Designing a minibinder for ribosomal protein uL22

How does a small protein grip a surface where oily side chains lie beside positively charged ones? Covering the former shelters them from water, while covering the latter can strip away water they need. That is the problem posed by a mostly helical site on large ribosomal subunit protein uL22 from Orientia tsutsugamushi.

The target sequence: MFEAKKSAKATLRMIKISPRKLNLITGLIRNLKVSDAIMQLKFSKKRAAVDVKKCLQSAIANAENNDGLDIDNLVVLEAIVGKGSVMKRLVPRARGKAFRIKKFFSNLYITVSEIK

The starting binder, 73 residues long: SPEEEEEESLDAIDEILQAATRLYEKNGTFSTAGKSFEGMSVQEFRFLLLDYLFDLADEGEDMKKLLEEVKAQ

Predicted starting complex, target first:
């Protein structure tokens, strides 16, 4: 068959988590059936898992609405983390000392695809 | 630098997750830092362990030391 596998994508930007932490979370869902990935993300209590689930649900909706794909036949093909903004803050310390901390943001790109 | 320490800690967490997954697949159970995991699927285990490791790192636990303890299992 010369047809490419059908897939759908979603993006979520400005997630307040470092790219390295988010990539560990997304690594757990790669190559899972979307139903299994949603279940696992639902049980996690971390705020970032809520964002990952939201992005995954958007990709699933795109697959259903735009291409008529069956949810039971979708897998997480790609879950890619992009570096977002970095915000620097001064944190006050005793007696006139301050130091900078960094707050990281990430972008998340999820692709779901048909099995085979 | 704090960035280098965080990256080393996250690298250790990744290695712990891999090693612990192998142990859990073999034994059906895994324990670290006083917490035990059993009676769940490998995927449930991986998610719960990762959440726990993030909590330990946030509390200041030495993740490289913890990795060595996991490797000794």
């Amino acid at each position: 068959m010369f047809e490419a596998k059908k897939s759908a994508k979603a993006t979520l930007r400005m997630i307040k988590i470092s790219p390295r932490k988010l990539n560990l979370i997304t690594g757990l869902i790669r190559n899972l059936k979307v139903s299994d990935a949603i279940m696992q993300l639902k049980f996690s209590k971390k705020r970032a898992a809520v964002d990952v689930k939201k992005c995954l649900q958007s990709a699933i909706a795109n697959a259903e609405n735009n291409d008529g794909l069956d949810i039971d036949n979708l897998v997480v093909l790609e879950a890619i983390v992009g570096k977002g903004s970095v915000m620097k803050r001064l944190v006050p310390r005793a007696r006139g000392k301050a130091f900078r901390i960094k707050k990281f943001f990430s972008n998340l790109y999820i692709t779901v695809s048909e099995i085979k | 630098s704090p960035e280098e320490e965080e990256e080393e800690s996250l690298d250790a967490i990744d290695e712990i997750l891999q090693a612990a997954t192998r142990l859990y697949e073999k034994n059906g159970t895994f324990s670290t830092a006083g917490k035990s995991f059993e009676g769940m699927s490998v995927q449930e285990f991986r998610f719960l362990l990762l959440d726990y490791l993030f909590d330990l790192a946030d509390e200041g636990e030495d993740m490289k030391k913890l990795l060595e303890e996991v490797k000794a299992q």

All structures and binding effects here are computed, not measured. Each design is compared with the parent sequence, meaning the best so far, and its mutations are carried forward only where stated.

What is the binding outcome of F47->A, in the binder's second helix?

Result: No meaningful shift is predicted. The phenylalanine rests against target L28, I29, Q40 and L41, whereas alanine touches only target F43. Nearby, binder E44 gains contact with target F43, and binder Q43 moves its hydrogen bond from target L28 to Q40. These adjustments may offset the missing ring.

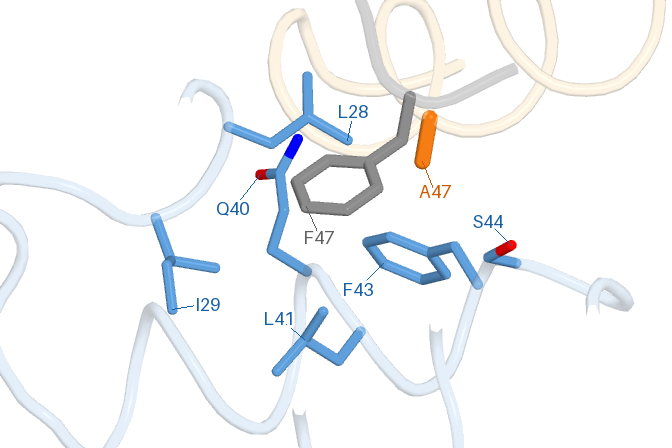
Binder F47->A near target L28, Q40 and F43, with the old side chain gray, the new one orange and target residues blue. The close-ups each come from a single predicted structure, whose polar contacts are dashed; the text follows the consensus of the predictions, so the two can differ.

What verdict would you give F47->L/L50->V, both in the second helix?

Result: Strongly unfavourable; predicted binding falls sharply. In the parent sequence, these residues cover a largely hydrophobic patch including target L24, I25, L28 and L41. The variant cannot be placed reliably on the target. Smaller side chains may underfill the patch, but this design cannot separate their effects.

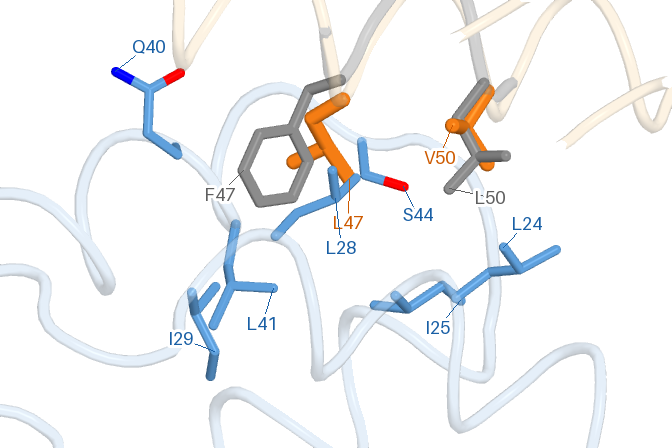
Binder F47->L/L50->V beside target L24, I25, L28 and L41.

Does the E44->D variant bind less well than the parent sequence?

Result: Yes, it is predicted to bind less well. This second-helix glutamate has a backbone hydrogen bond with target Q40, and the shorter aspartate also bonds to Q40. Elsewhere, binder D58 gains a salt bridge to target K46, while binder L10 loses contact with target R20. These changes do not clearly explain the decline.

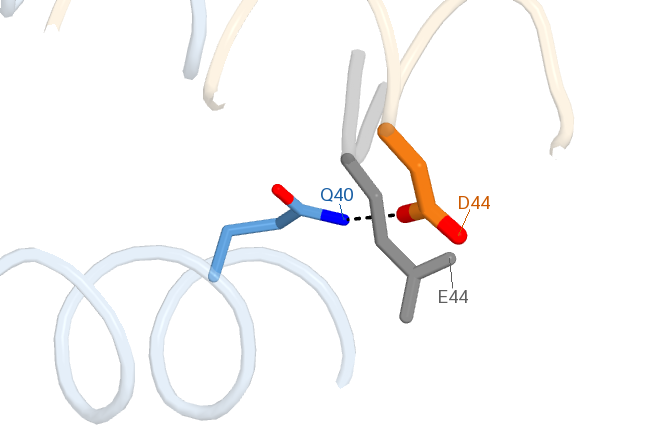
Binder E44->D beside target Q40.

Could you tell me whether L50->A improves affinity?

Result: No, predicted affinity drops steeply. Leucine reaches from the second helix to target L24, I25 and L28, and with alanine no dependable bound arrangement emerges. A methyl group is probably too small to fill this hydrophobic surface.

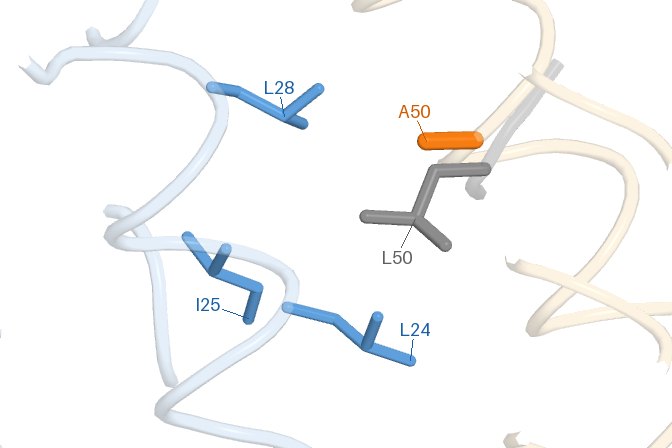
Binder L50->A beside target L24, I25 and L28.

What happens to binding with L10->E, in the binder's first helix?

Result: A large predicted reduction. Leucine lies against target R20 and K21. Glutamate keeps those contacts and adds a salt bridge to R20 and a hydrogen bond to target S18, but binder Q43 and L50 lose their interactions with target L28. Arginine and lysine have long hydrocarbon stems, and holding a charge against them may cost more than the new bonds repay.

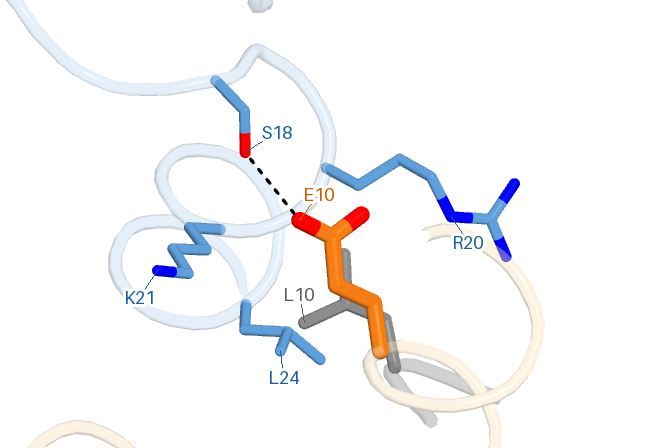
Binder L10->E near target S18, R20 and K21.

How would you judge E7->Q for binding?

Result: Neutral; predicted binding is flat. This first-helix glutamate only grazes target R20, while glutamine settles against it. The closer contact may balance the lost negative charge, or neither may matter much.

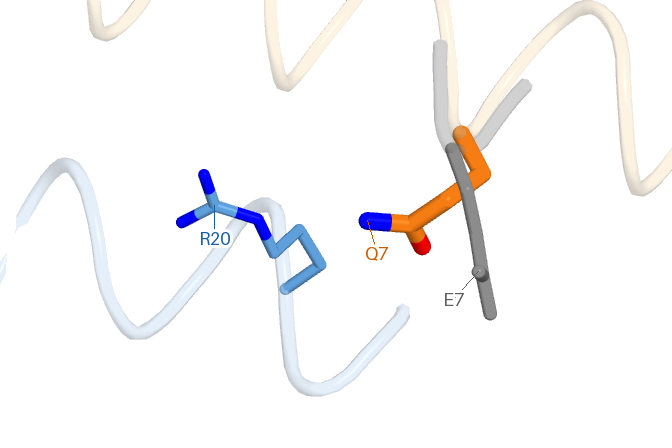
Binder E7->Q beside target R20.

Is the L17->F variant a weaker binder than the parent sequence?

Result: Yes, it is predicted to be weaker. Leucine, in the first helix, scarcely reaches target L28. Phenylalanine makes fuller contact, but binder D14 comes away from target L24. The larger ring may gain its contact by disturbing the fit nearby.

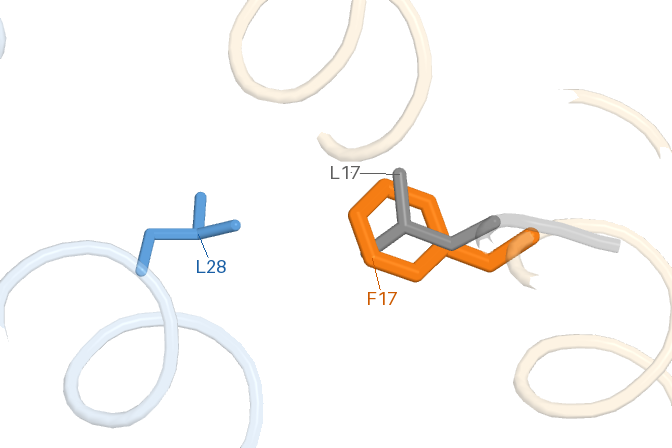
Binder L17->F beside target L28.

Can you say whether R46->F raises affinity?

Result: No, computed affinity falls a long way. The second-helix arginine leans on target L28, and the phenylalanine variant has no trustworthy placement. A ring might seem a natural partner for leucine, but this position may need arginine's flexibility or its water-friendly tip.

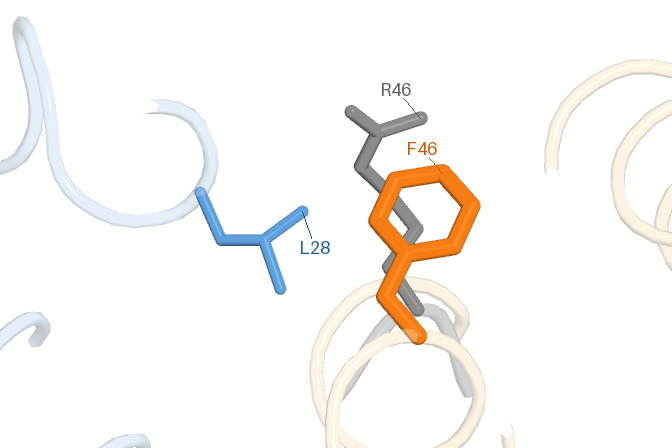
Binder R46->F beside target L28.

What is the binding outcome of R46->W?

Result: A large reduction is predicted. With tryptophan replacing the arginine that meets target L28, the complex is again too uncertain to read contacts from. Both aromatic replacements fare badly, suggesting that rigid bulk is unsuitable here.

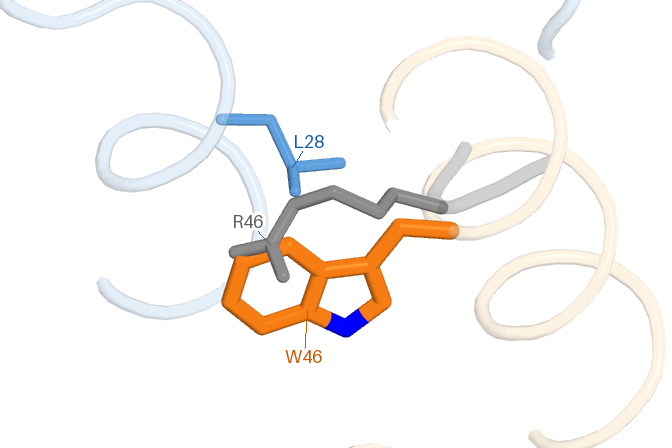
Binder R46->W beside target L28.

What is your verdict on L50->Q?

Result: Very unfavourable; modelled binding goes far down. Glutamine retains leucine's contacts with target L24 and L28 and hydrogen-bonds to the L24 backbone, but loses target I25. Taken with the alanine design, this suggests that binder position 50 needs both size and hydrophobic character.

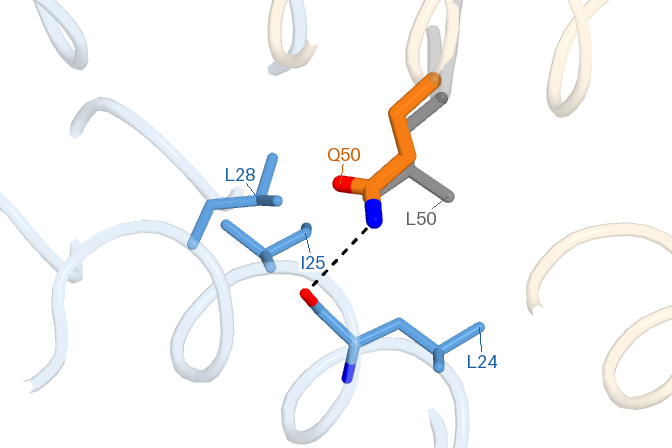
Binder L50->Q beside target L24, I25 and L28.

Does D11->S bind less well than the parent sequence?

Result: Yes, less well in the prediction. The first-helix aspartate forms a salt bridge with target R20, which the short, neutral serine hardly reaches. Binder E7 takes up a salt bridge with R20, apparently without making up the loss.

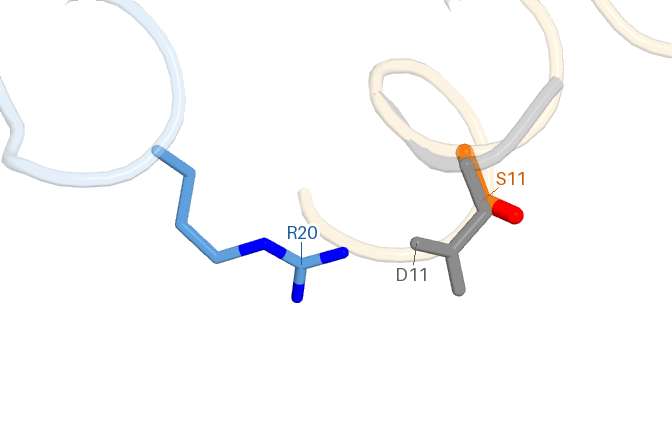
Binder D11->S beside target R20.

Would you tell me whether D55->M improves affinity?

Result: No, predicted affinity is steady. The second-helix aspartate pairs with target K46, whereas methionine finds no lasting partner. Binder Q43 also loses its hydrogen bond to target L28. The salt bridge may be worth little overall, as is common when water competes for the charges.

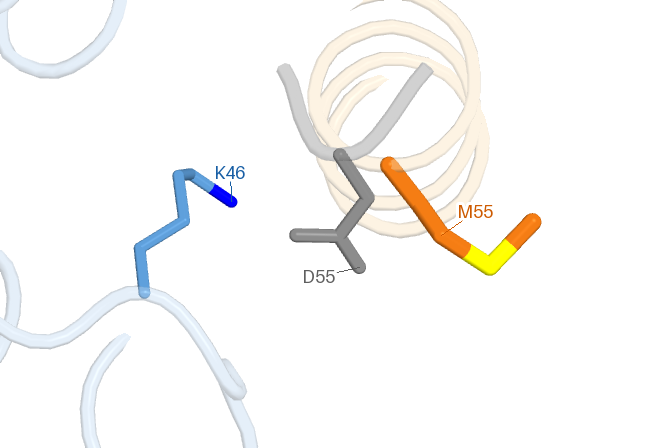
Binder D55->M beside target K46.

How does binding respond to L10->D?

Result: With a large predicted reduction. Aspartate touches target R20 and K21 as leucine does, and binder D51 gains packing against target S44, so the contacts alone do not explain the drop. Since glutamate fares badly too, negative charge seems unwelcome at binder position 10 despite its positive neighbours.

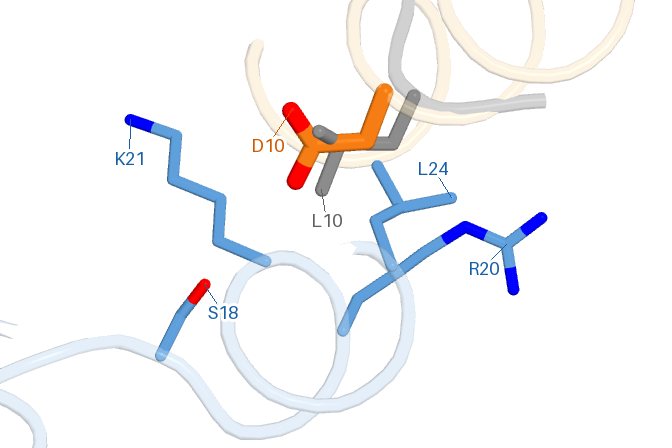
Binder L10->D near target S18, R20, K21 and L24.

What verdict does E3->I/D51->Q earn?

Result: Unfavourable; predicted binding goes down. In the first helix, isoleucine keeps contact with target K102 but gives up glutamate's salt bridge. In the second, glutamine preserves the hydrogen bond to target S44 but loses contact with target K46. Each mutation removes a negative charge near a lysine, and either could be responsible.

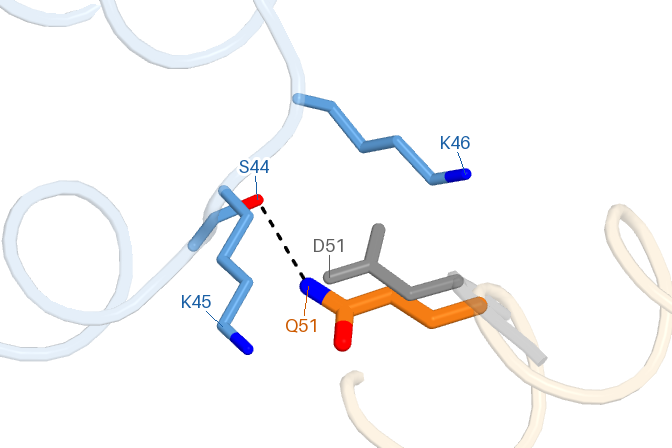
Binder D51->Q beside target S44, K45 and K46.

Does the Q43->Y variant bind more weakly than the parent sequence?

Result: No, it is expected to bind about as well. The second-helix glutamine touches target L32 and Q40 and hydrogen-bonds to the backbone of target L28. Tyrosine keeps the packing and loses the bond. New contacts from binder E44 to target F43, and from binder F47 and D51 to target S44, may compensate.

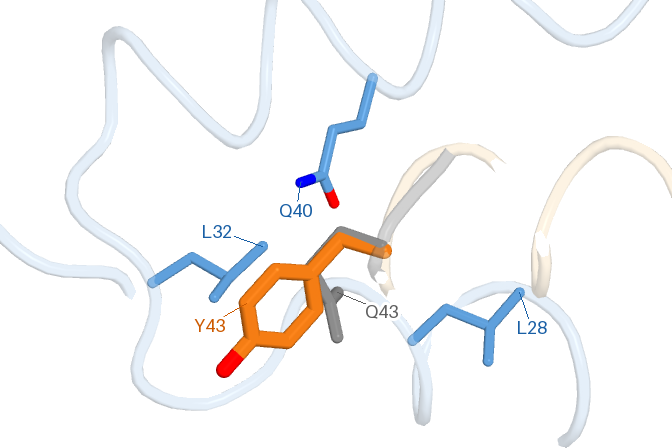
Binder Q43->Y beside target L28, L32 and Q40.

Could you tell me whether Q43->L improves affinity?

Result: Yes, predicted affinity improves. Leucine gives up the hydrogen bond to target L28 while staying against target L32 and Q40. No new contact explains the gain, but a compact nonpolar side chain may be easier to bury here than an amide. Q43->L becomes part of the parent sequence.

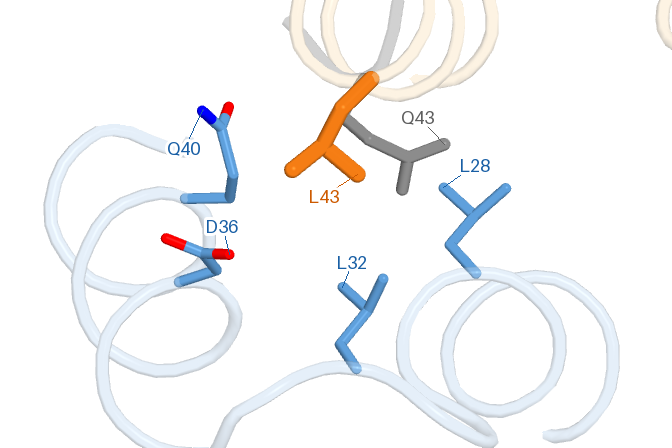
Binder Q43->L near target L28, L32, D36 and Q40.

What is the binding outcome of L43->F?

Result: A predicted reduction. Phenylalanine keeps leucine's contacts with target L32 and Q40 and extends to target D36. Tyrosine offers no gain over glutamine either, so an aromatic ring may fit this spot less well than leucine's smaller, branched shape.

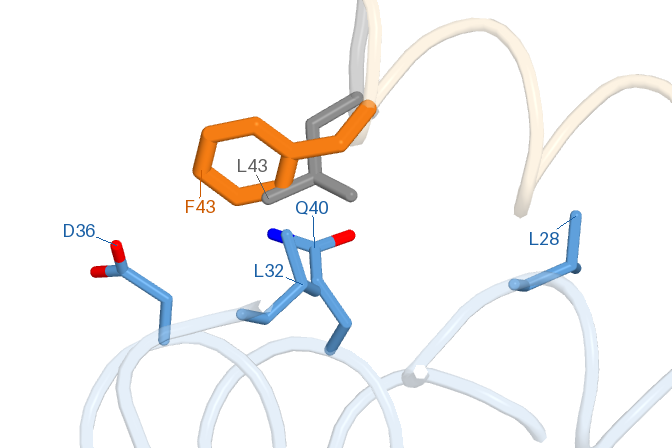
Binder L43->F beside target L32, D36 and Q40.

What verdict would you give L10->M/D51->F?

Result: Favourable; predicted binding goes up. Binder L10 touches only target K21 in the current parent sequence, while methionine spans target R20, K21 and L24. Phenylalanine trades aspartate's hydrogen bond to target S44 for contact with target I25 and stays against target K46. Binder E6 also gains a hydrogen bond to target S18, and binder F54 leaves target K46. Broader hydrophobic coverage may explain the gain, though neither mutation can be credited alone. Both join the parent sequence.

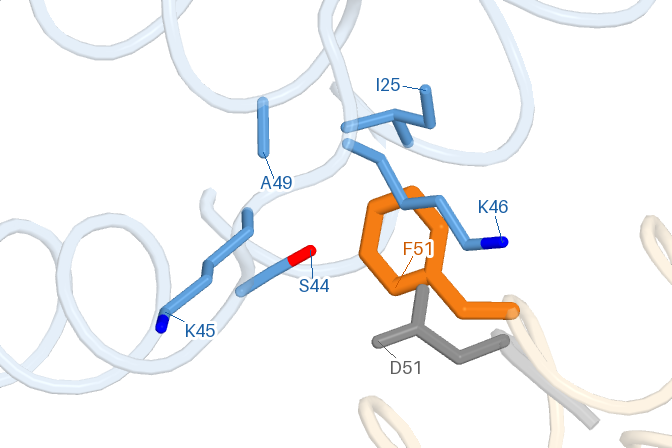
Binder D51->F near target I25, S44, K46 and A49.

Does the F47->I variant bind less well than the parent sequence?

Result: No, it is predicted to bind better. Isoleucine keeps the ring's contacts with target L28, Q40 and L41 and exchanges target I29 for S44. Binder L43 moves from target L32 to D36 and gains a backbone hydrogen bond with target Q40, while binder E44 meets target F43. With alanine tolerated earlier, the ring seems dispensable, and isoleucine may let the helix settle while retaining packing that alanine lacks. The mutation is kept.

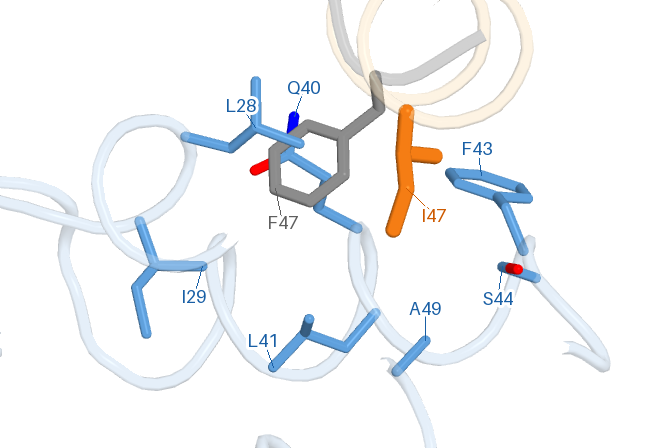
Binder F47->I near target L28, Q40, L41 and S44.

The best design overall carries L10->M/Q43->L/F47->I/D51->F. It is predicted to bind far better than the starting binder, and its interface is modelled with confidence.

Its sequence: SPEEEEEESMDAIDEILQAATRLYEKNGTFSTAGKSFEGMSVLEFRILLLFYLFDLADEGEDMKKLLEEVKAQ

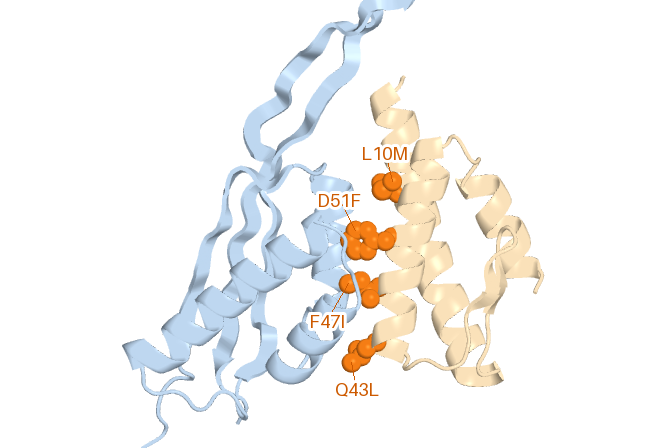
The whole final complex, with the target pale blue, the binder pale orange and side chains that differ from the start shown as orange spheres.

What, then, does this target want from a binder? The predictions favour a hydrophobic face on the second helix, with binder I47, L50, F51 and F54 together covering target L24, I25, L28 and L41. Leucine is the best residue tried at binder positions 43 and 50, and isoleucine is preferred to phenylalanine at 47. Binder position 10 favours a nonpolar side chain along target R20 and K21, though the benefit of methionine there and phenylalanine at 51 is seen only as a pair.

Around this core, binder acids meet target bases: E7 and D11 with R20, E3 with K102, D55 with K46, and D58 with K21. The predictions favour keeping binder D11, while E7 and D55 tolerate the replacements tried in the starting binder. They argue against an acid at binder position 10, a small or polar residue at 50, aromatic rings in place of L17, L43 or R46, and shortening E44 to aspartate. At this site, they favour well-fitted nonpolar packing over an extra hydrogen bond or salt bridge gained at its expense.